Designing a minibinder for a GCN5 family acetyltransferase

A methionine at the very start of the target chain marks one edge of this binding site, beside a patch of hydrophobic side chains on helices and loops. The target is a GCN5 family acetyltransferase from Bacillaceae, and the binder is a helical protein of 71 residues. All structures and binding effects here, however plausible, are computed rather than measured.

Target sequence: MFKYQVNEDLYLRMYTIDDAAPLYHLINESRDHLKEWLAWVDFNTDVEASKEWIKGTLNGVIETGGYPKTLAIIYQEELVGTVGFNEVNRTHRYASIGYWLSEKNQKKGIITDACRAIVTYGFQDIGLNRIEIRAASGNKKSRSIPERLGFQEEGILRQIELVNDEFYDHIVYSMLAKDWPKNDG

Starting binder: SELERVAKKILDAVRERAAEEYGKEKAEKFIAEAEKSKDFFDLVEVQGLKGHAEVIIRYLLHMLEEFLKSL

Predicted complex (target, then binder):
Amino acid sequence: MFKYQVNEDLYLRMYTIDDAAPLYHLINESRDHLKEWLAWVDFNTDVEASKEWIKGTLNGVIETGGYPKTLAIIYQEELVGTVGFNEVNRTHRYASIGYWLSEKNQKKGIITDACRAIVTYGFQDIGLNRIEIRAASGNKKSRSIPERLGFQEEGILRQIELVNDEFYDHIVYSMLAKDWPKNDG
Amino acid sequence: SELERVAKKILDAVRERAAEEYGKEKAEKFIAEAEKSKDFFDLVEVQGLKGHAEVIIRYLLHMLEEFLKSL
């Protein structure tokens, strides 16, 4: 039903419960890669954990007032990762974005293209004014995404996330609707 | 089943609204697509059986707008 076409090889769609097994196997194949920066990876222990997570993403339409909150990234007809809003505030019209990609699909521009699409969707369809990306200060791959997209670096949230018994700082990047998309001139 | 009954109520509400605004032919094309859509039935199972039918109706009305752009 919901399908946001990004290019010939790439589209975004809502998760379905049938995605539980392919999602679990994708995470499991990339587990060591993903767990370096992502605290939630250790709680994804089996297909049932992925199924419950997917059900949680379907609850996201309440927060948005009927728009998908969390989207599967489909590259060449395969599930390769996730992009979505971690938080949506409809009163003040802002949200934050999270994303991850399988290890084997790195360096193909997939996350940059998926993020560009979800930012456009957030501003044009949901009617947001401000979109944030927060990335661990040491995660150069994750930080490169908002930098390529022209987000403004606003500051550091000190020791905001616990990952593998270490506290990580997050860099806060923001984009405003009035600056998106940028004019050619 | 209860899922099928809740799904039918949601689809009937959307069909009526779509037919009034866009005509019966477009409404029936959209409903036929929704009746095949796993994301809709998963939303009914997770949200609709818990009494959140109104948000699913809004979801389908948003998807109707996108569907009409693709015709």

The binder initially meets the target through its third and fourth helices. Each design edits the parent sequence, meaning the best one so far, and is compared with it.

What does p.Asp42Glu/p.Met63Phe do to the starting binder? Predicted affinity decreases sharply. On helix 3, binder Glu42 keeps the aspartate's contacts with target Thr16 and Ile17. On helix 4, binder Phe63 reaches beyond target Phe2 to Lys3, Tyr4 and Pro68. Elsewhere, binder Lys38 leaves target Thr16, and binder Arg58 approaches the like-charged target Arg90. Touching more residues does not help here, and the contacts offer no clear cause.

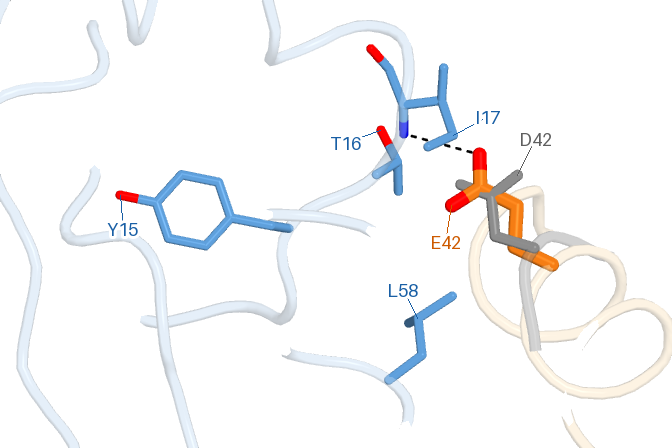
The p.Asp42Glu edit near target Thr16 and Ile17, with the old side chain gray, the new one orange and target residues blue. Throughout, dashed lines are the polar contacts of just the one model drawn; some don't hold up in repeat predictions, and the text doesn't count them.

How does p.Phe30Trp/p.Lys38Leu/p.Glu66Ala fare? Predicted affinity decreases greatly, and the binder cannot be placed reliably. In the parent, binder Lys38 lies against target Thr16 and forms a salt bridge with Asp18, which leucine cannot do. Binder Phe30 has no lasting contact, so tryptophan might disturb the fold. Any relief from removing binder Glu66, near the like-charged target Asp125, is not enough.

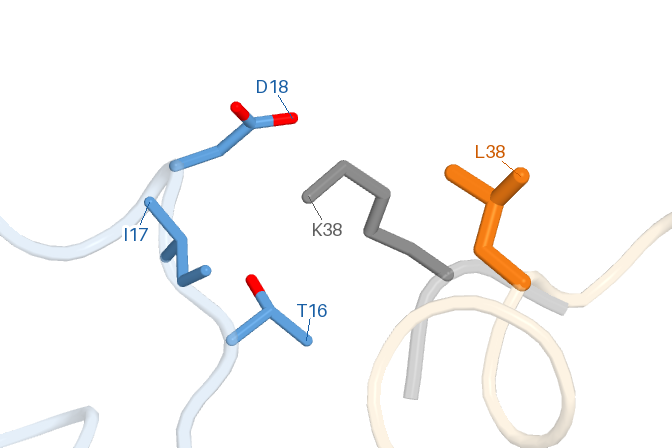
The p.Lys38Leu edit, overlaid on the parent's pose, near target Thr16, Ile17 and Asp18.

What happens with p.Gln47Met/p.Met63Gln? Predicted affinity increases. Binder Met47, on helix 3, gives up a hydrogen bond to target Asn59 and rests against Val61 and Ile62, plausibly better partners for a nonpolar chain. Binder Gln63 touches target Met1 as well as Phe2, while binder Asp39 and Tyr59 gain hydrogen bonds to the backbone of those two residues. Either edit could be responsible, and both enter the parent sequence.

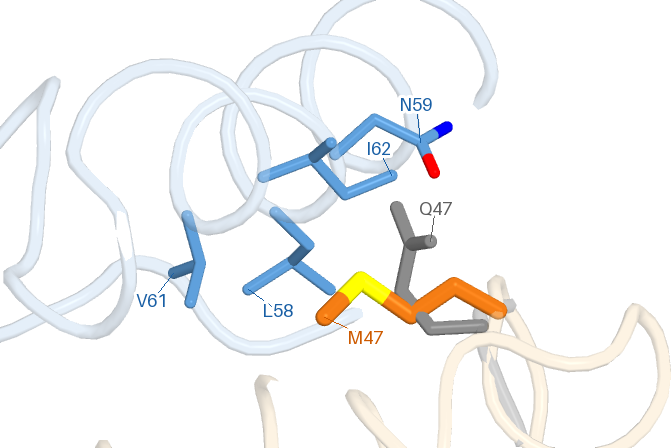
The p.Gln47Met edit beside target Asn59, Val61 and Ile62.

What is the effect of p.Leu43Val/p.Arg58Ala? There is a large decrease in predicted affinity. Binder Leu43, on helix 3, spans target Met14, Leu58 and Val61, whereas the shorter valine reaches only Leu58. Binder Ala58 removes a charge near target Arg90 but only grazes Gly65 and Gly66. Hydrogen bonds to the target Phe2 backbone also disappear. An underfilled hydrophobic patch is a likely contributor.

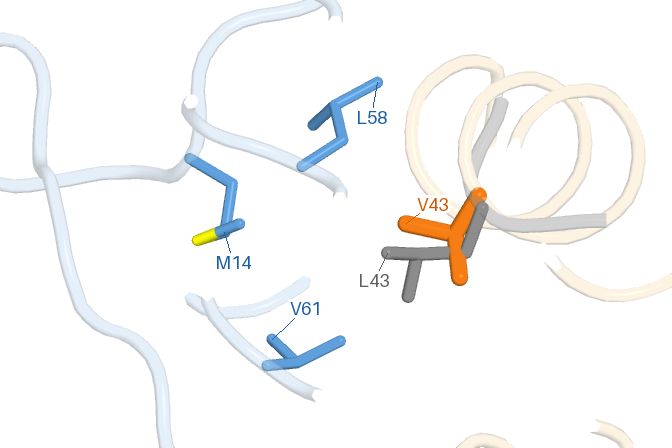
The p.Leu43Val edit facing target Met14, Leu58 and Val61.

Where does p.Leu43Phe/p.Met47Ser lead? Predicted affinity decreases steeply. Binder Phe43 keeps target Leu58 and Val61 but misses Met14, suggesting that shape matters as well as size. Binder Ser47 makes a hydrogen bond to target Asn59 while giving up methionine's packing against Val61 and Ile62, probably a poor exchange on this greasy surface.

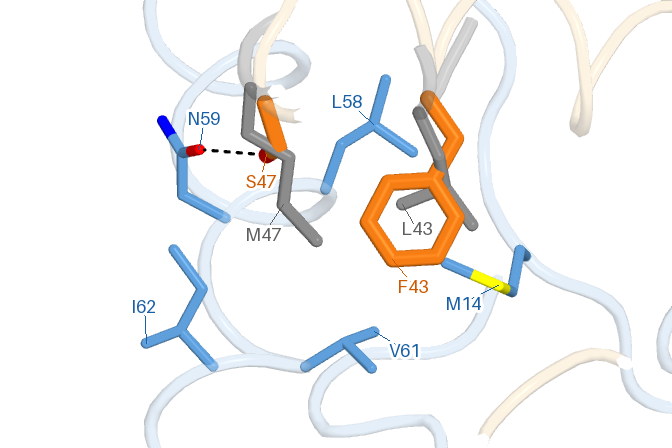
The p.Leu43Phe/p.Met47Ser edits with target Met14, Leu58, Asn59, Val61 and Ile62.

How does p.Glu33Met/p.Leu43Asn/p.His62Asn compare? Predicted affinity decreases by a wide margin, with no dependable binding arrangement. Binder Asn43 would bring a polar amide to a hydrophobic patch. On helix 4, binder His62 packs and hydrogen-bonds with target Gly66 and Tyr67, which the shorter asparagine may not reach. Binder Glu33, on helix 2, only brushes target Met1 in the parent.

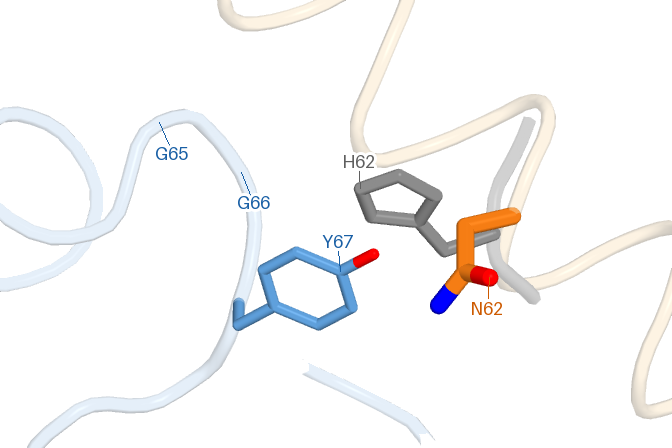
The p.His62Asn edit, overlaid on the parent's pose, beside target Gly65, Gly66 and Tyr67.

What follows from p.Leu43Ile/p.Tyr59Asp? A large decrease in predicted affinity follows, and the binder's position becomes uncertain. Binder Tyr59, on helix 4, covers target Phe2, Met14, Gly66 and Pro68 and hydrogen-bonds to the Phe2 backbone. Aspartate would replace that broad ring with a small charge among nonpolar neighbours. Binder Ile43 stays hydrophobic but branches closer to the backbone, which may also matter.

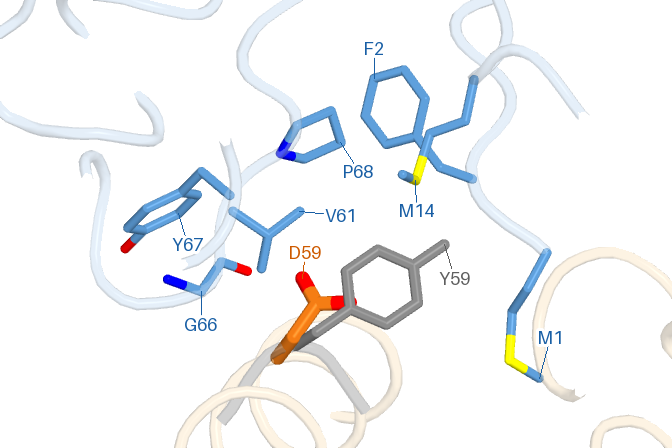
The p.Tyr59Asp edit, overlaid on the parent's pose, among target Phe2, Met14, Gly66 and Pro68.

What does p.Glu33Thr/p.Ser37Phe change? Predicted affinity decreases markedly, and no reliable complex emerges. Binder Ser37, in the loop before helix 3, touches target Met1 and hydrogen-bonds to its backbone. Phenylalanine has no hydroxyl and may crowd that corner. Binder Thr33 replaces only a glancing contact with the same methionine, though threonine is less suited to a helix.

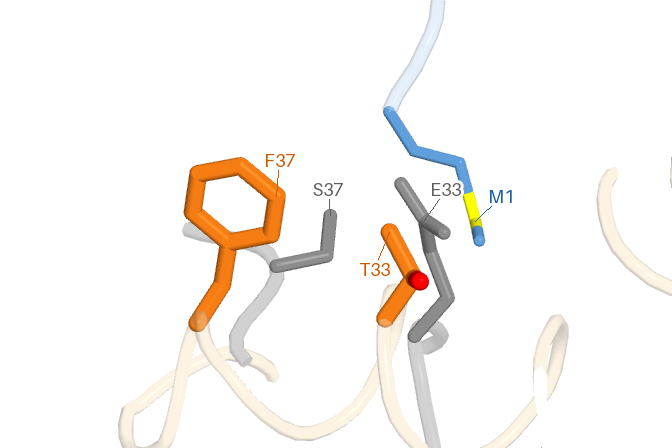
The p.Glu33Thr/p.Ser37Phe edits, overlaid on the parent's pose, near target Met1.

How about p.Asp39Arg/p.Asp42Gln/p.Leu43Lys? Predicted affinity decreases heavily, leaving no trustworthy model of the complex. Binder Asp39 hydrogen-bonds to the backbone of target Met1 and Phe2, and binder Asp42 to that of Ile17. Carboxylates suit backbone NH groups, which arginine's side chain cannot pair with, though glutamine's can. Binder Lys43 would also push a charge into the hydrophobic patch.

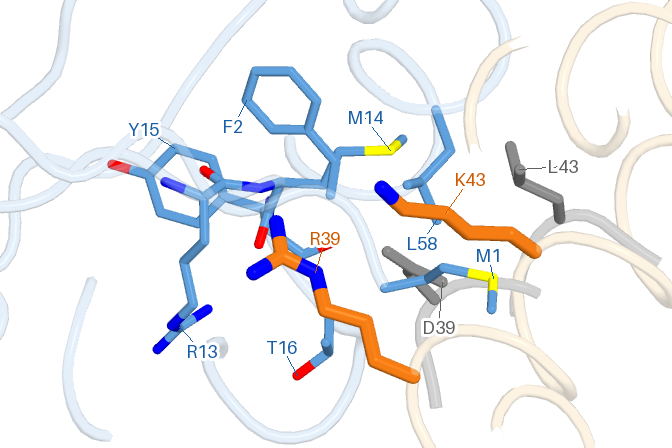
The p.Asp39Arg/p.Leu43Lys edits, overlaid on the parent's pose, near target Met1, Phe2, Met14 and Leu58.

What comes of p.Phe30Trp/p.Ala34Trp/p.His62Phe? The decrease in predicted affinity is large. On helix 2, binder Trp34 still touches target Met1, but Trp30 loses the contact that phenylalanine makes in this parent. Binder Phe62 meets target Phe2, Tyr67, Pro68 and Tyr121, yet cannot make histidine's hydrogen bonds. Binder Ser37 and Asp39 also lose interactions with target Met1, perhaps through crowding.

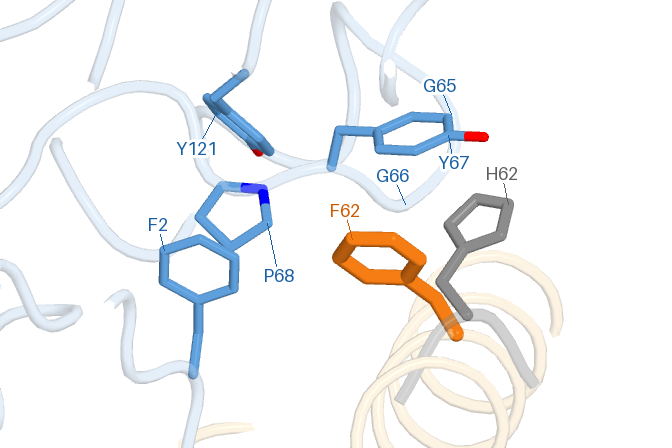
The p.His62Phe edit among target Phe2, Tyr67, Pro68 and Tyr121.

How does the binder respond to p.Ala34Ser/p.Leu43Gln/p.Arg58Ile? Predicted affinity decreases strongly, and its placement is unresolved. Binder Ser34 makes the contact point for target Met1 more polar, while binder Ile58 removes the charge near target Arg90. The likeliest trouble is binder Gln43, whose amide is poorly matched to target Met14, Leu58 and Val61, but it is not tested alone.

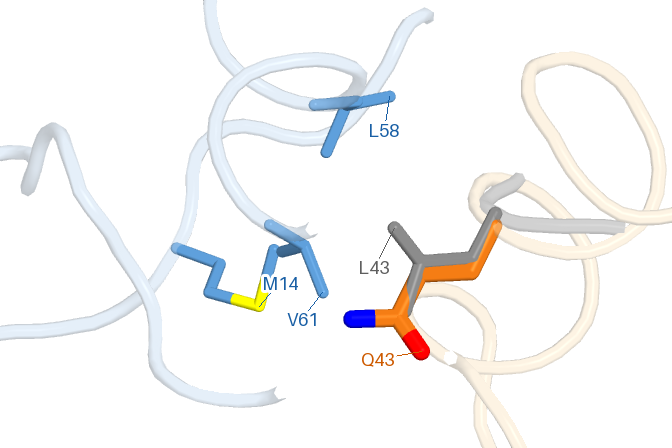
The p.Leu43Gln edit, overlaid on the parent's pose, facing target Met14, Leu58 and Val61.

What results from p.Glu33Val/p.Val46Ala? Predicted affinity decreases a great deal. Binder Val33 settles against target Met1 more firmly than glutamate does. On helix 3, however, binder Ala46 keeps only target Leu58, where valine also reaches Lys55. Binder His62 loses its hydrogen bond to target Gly66 too. Thinner packing at position 46 may be part of the cost.

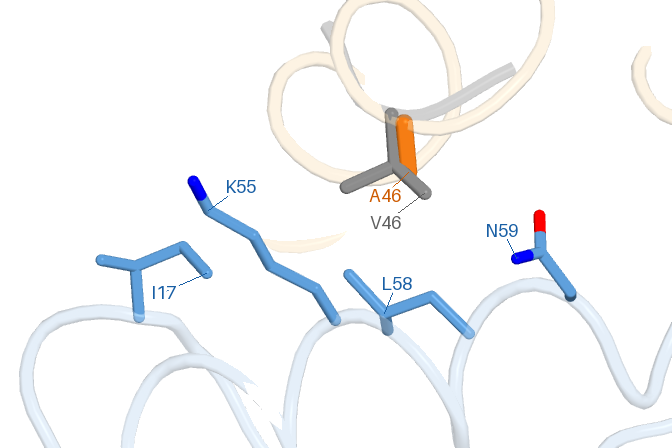
The p.Val46Ala edit beside target Lys55 and Leu58.

What is the result of p.Met47Ile/p.Tyr59Trp/p.Ser70Arg? Predicted affinity increases. Binder Ile47 keeps target Ile62 and touches Asn59 in place of Val61. Binder Trp59 gives up target Phe2, its backbone hydrogen bond and Pro68, but adds Met1 and Val61 while retaining Met14 and Gly66. The larger ring may bridge the chain's start and the hydrophobic patch better. Binder residue 70, on helix 4, has no persistent contact before or after. The credit cannot be divided, and all three edits join the parent sequence.

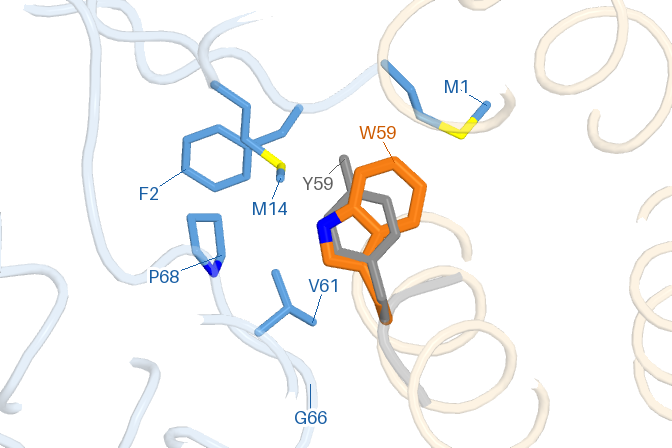
The p.Tyr59Trp edit among target Met1, Phe2, Met14, Val61, Gly66 and Pro68.

How does p.Asp39Glu/p.Val46Ala/p.Val55Ser turn out? Predicted affinity decreases sharply. Despite its unchanged charge, binder Glu39 abandons the backbone of target Met1 and Phe2 for contact with Thr16, suggesting that length matters here. Binder Ala46 loses target Lys55. On helix 4, binder Ser55 keeps target Ile62 but loses valine's Val61 and Gly65, and binder Trp59 also slips off target Val61.

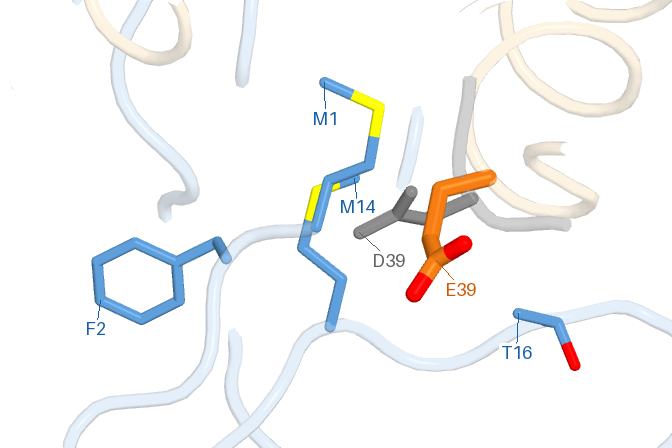
The p.Asp39Glu edit near target Met1, Phe2, Met14 and Thr16.

What about p.His52Asn/p.His62Arg? Predicted affinity is about the same. Binder Asn52, on helix 4, touches target Ile62 just as histidine does. Binder Arg62 keeps the packing and hydrogen bond with target Tyr67 and adds bonds to the backbone of Gly65 and Gly66. A long hydrogen-bond donor seems acceptable beside this loop, but the pair brings no net gain and is not carried forward.

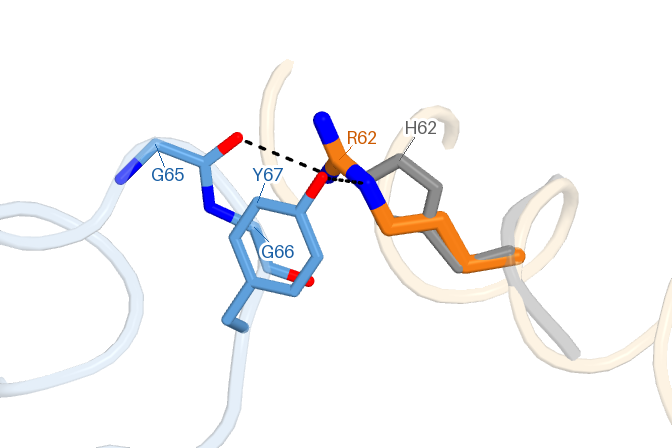
The p.His62Arg edit beside target Gly65, Gly66 and Tyr67.

What does p.Ala34Glu/p.Lys38Ile/p.Glu45Asp bring? Predicted affinity decreases. Binder Glu34 trades packing against target Met1 for a hydrogen bond to its backbone, and binder Phe30, Trp59 and Gln63 all lose that methionine. Binder Ile38 still touches target Thr16, while Asp45, on helix 3, loses a faint contact with target Ile17. Looser packing around the methionine may outweigh the added hydrogen bonding.

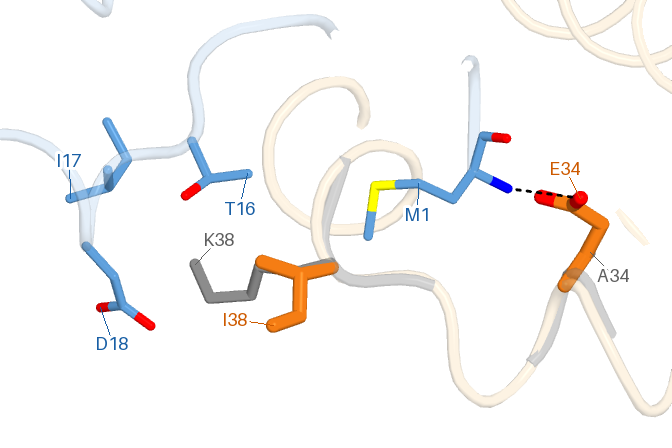
The p.Ala34Glu/p.Lys38Ile edits near target Met1, Thr16, Ile17 and Asp18.

How does p.Glu33Met/p.Val46Ala perform? It gives a decrease in predicted affinity. Binder Met33 lies against target Met1, as glutamate does in this parent, and binder Ala46 again loses target Lys55. New contacts from binder Arg58 to the target Gly65 backbone and from binder Leu60 to target Met1 do not compensate, consistent with alanine being too small.

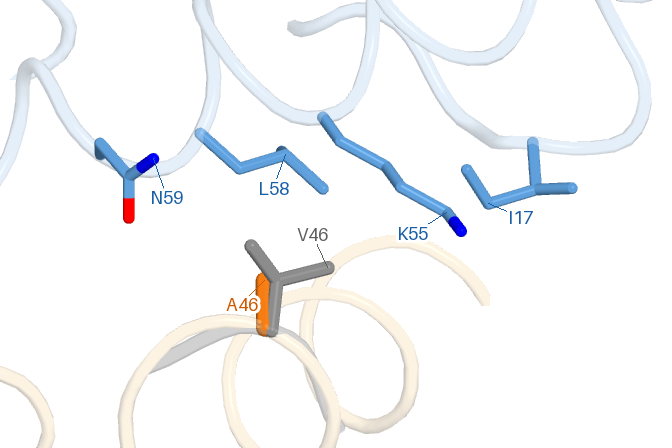
The p.Val46Ala edit with target Ile17, Lys55, Leu58 and Asn59.

What happens with p.Glu33Thr/p.Val46Ala/p.Ile47Met? Predicted affinity decreases steeply. Binder Thr33 retains target Met1, Ala46 loses target Lys55, and Met47 shifts from target Asn59 back to Val61 while keeping Ile62. Methionine serves well in an earlier parent, so it is not simply unsuitable. These modest contact changes do not explain the size of the drop.

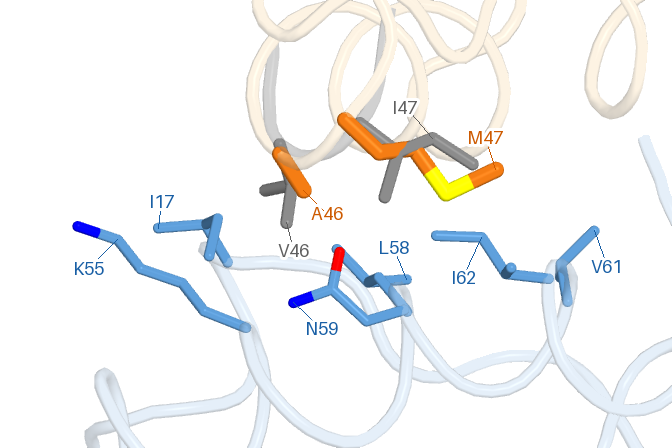
The p.Val46Ala/p.Ile47Met edits along target Lys55, Leu58, Asn59, Val61 and Ile62.

The best design overall carries p.Gln47Ile/p.Tyr59Trp/p.Met63Gln/p.Ser70Arg relative to the start. Its interface is modelled with confidence, and its predicted affinity is far higher than that of the starting binder.

Final binder: SELERVAKKILDAVRERAAEEYGKEKAEKFIAEAEKSKDFFDLVEVIGLKGHAEVIIRWLLHQLEEFLKRL

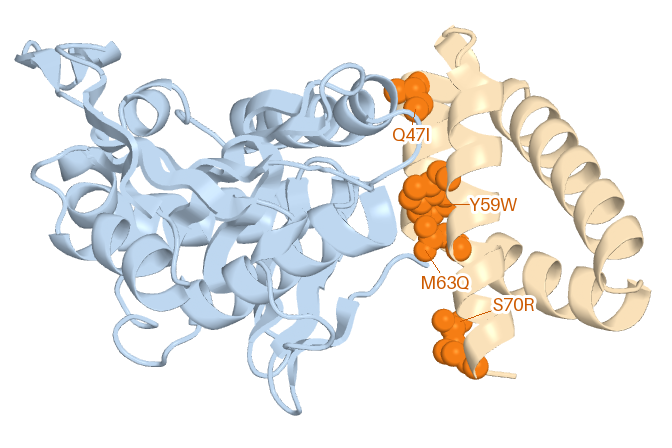
The final complex, with the target pale blue, the binder pale orange and side chains that differ from the start as orange spheres.

The predictions favor a well-fitted hydrophobic centre over target Met14, Leu58, Val61 and Ile62. On the binder, that means leucine at 43, valines at 46 and 55, a nonpolar chain such as isoleucine at 47, and a large aromatic ring at 59. Every design that replaces binder Leu43 or shrinks Val46 has lower predicted affinity, although other edits always accompany those changes.

Around this centre, the predictions favor short aspartates at binder positions 39 and 42, bonding to the target backbone at Met1, Phe2 and Ile17. Binder Phe30, Ala34, Ser37 and Gln63 help enclose target Met1, and a hydrogen-bonding histidine or arginine at binder position 62 suits target Tyr67. The models argue against polar or charged groups in the hydrophobic centre, bulky replacements at binder positions 30, 34 and 37, and lengthening Asp39. Extra contacts alone are a poor guide, especially when they displace existing packing or backbone hydrogen bonds.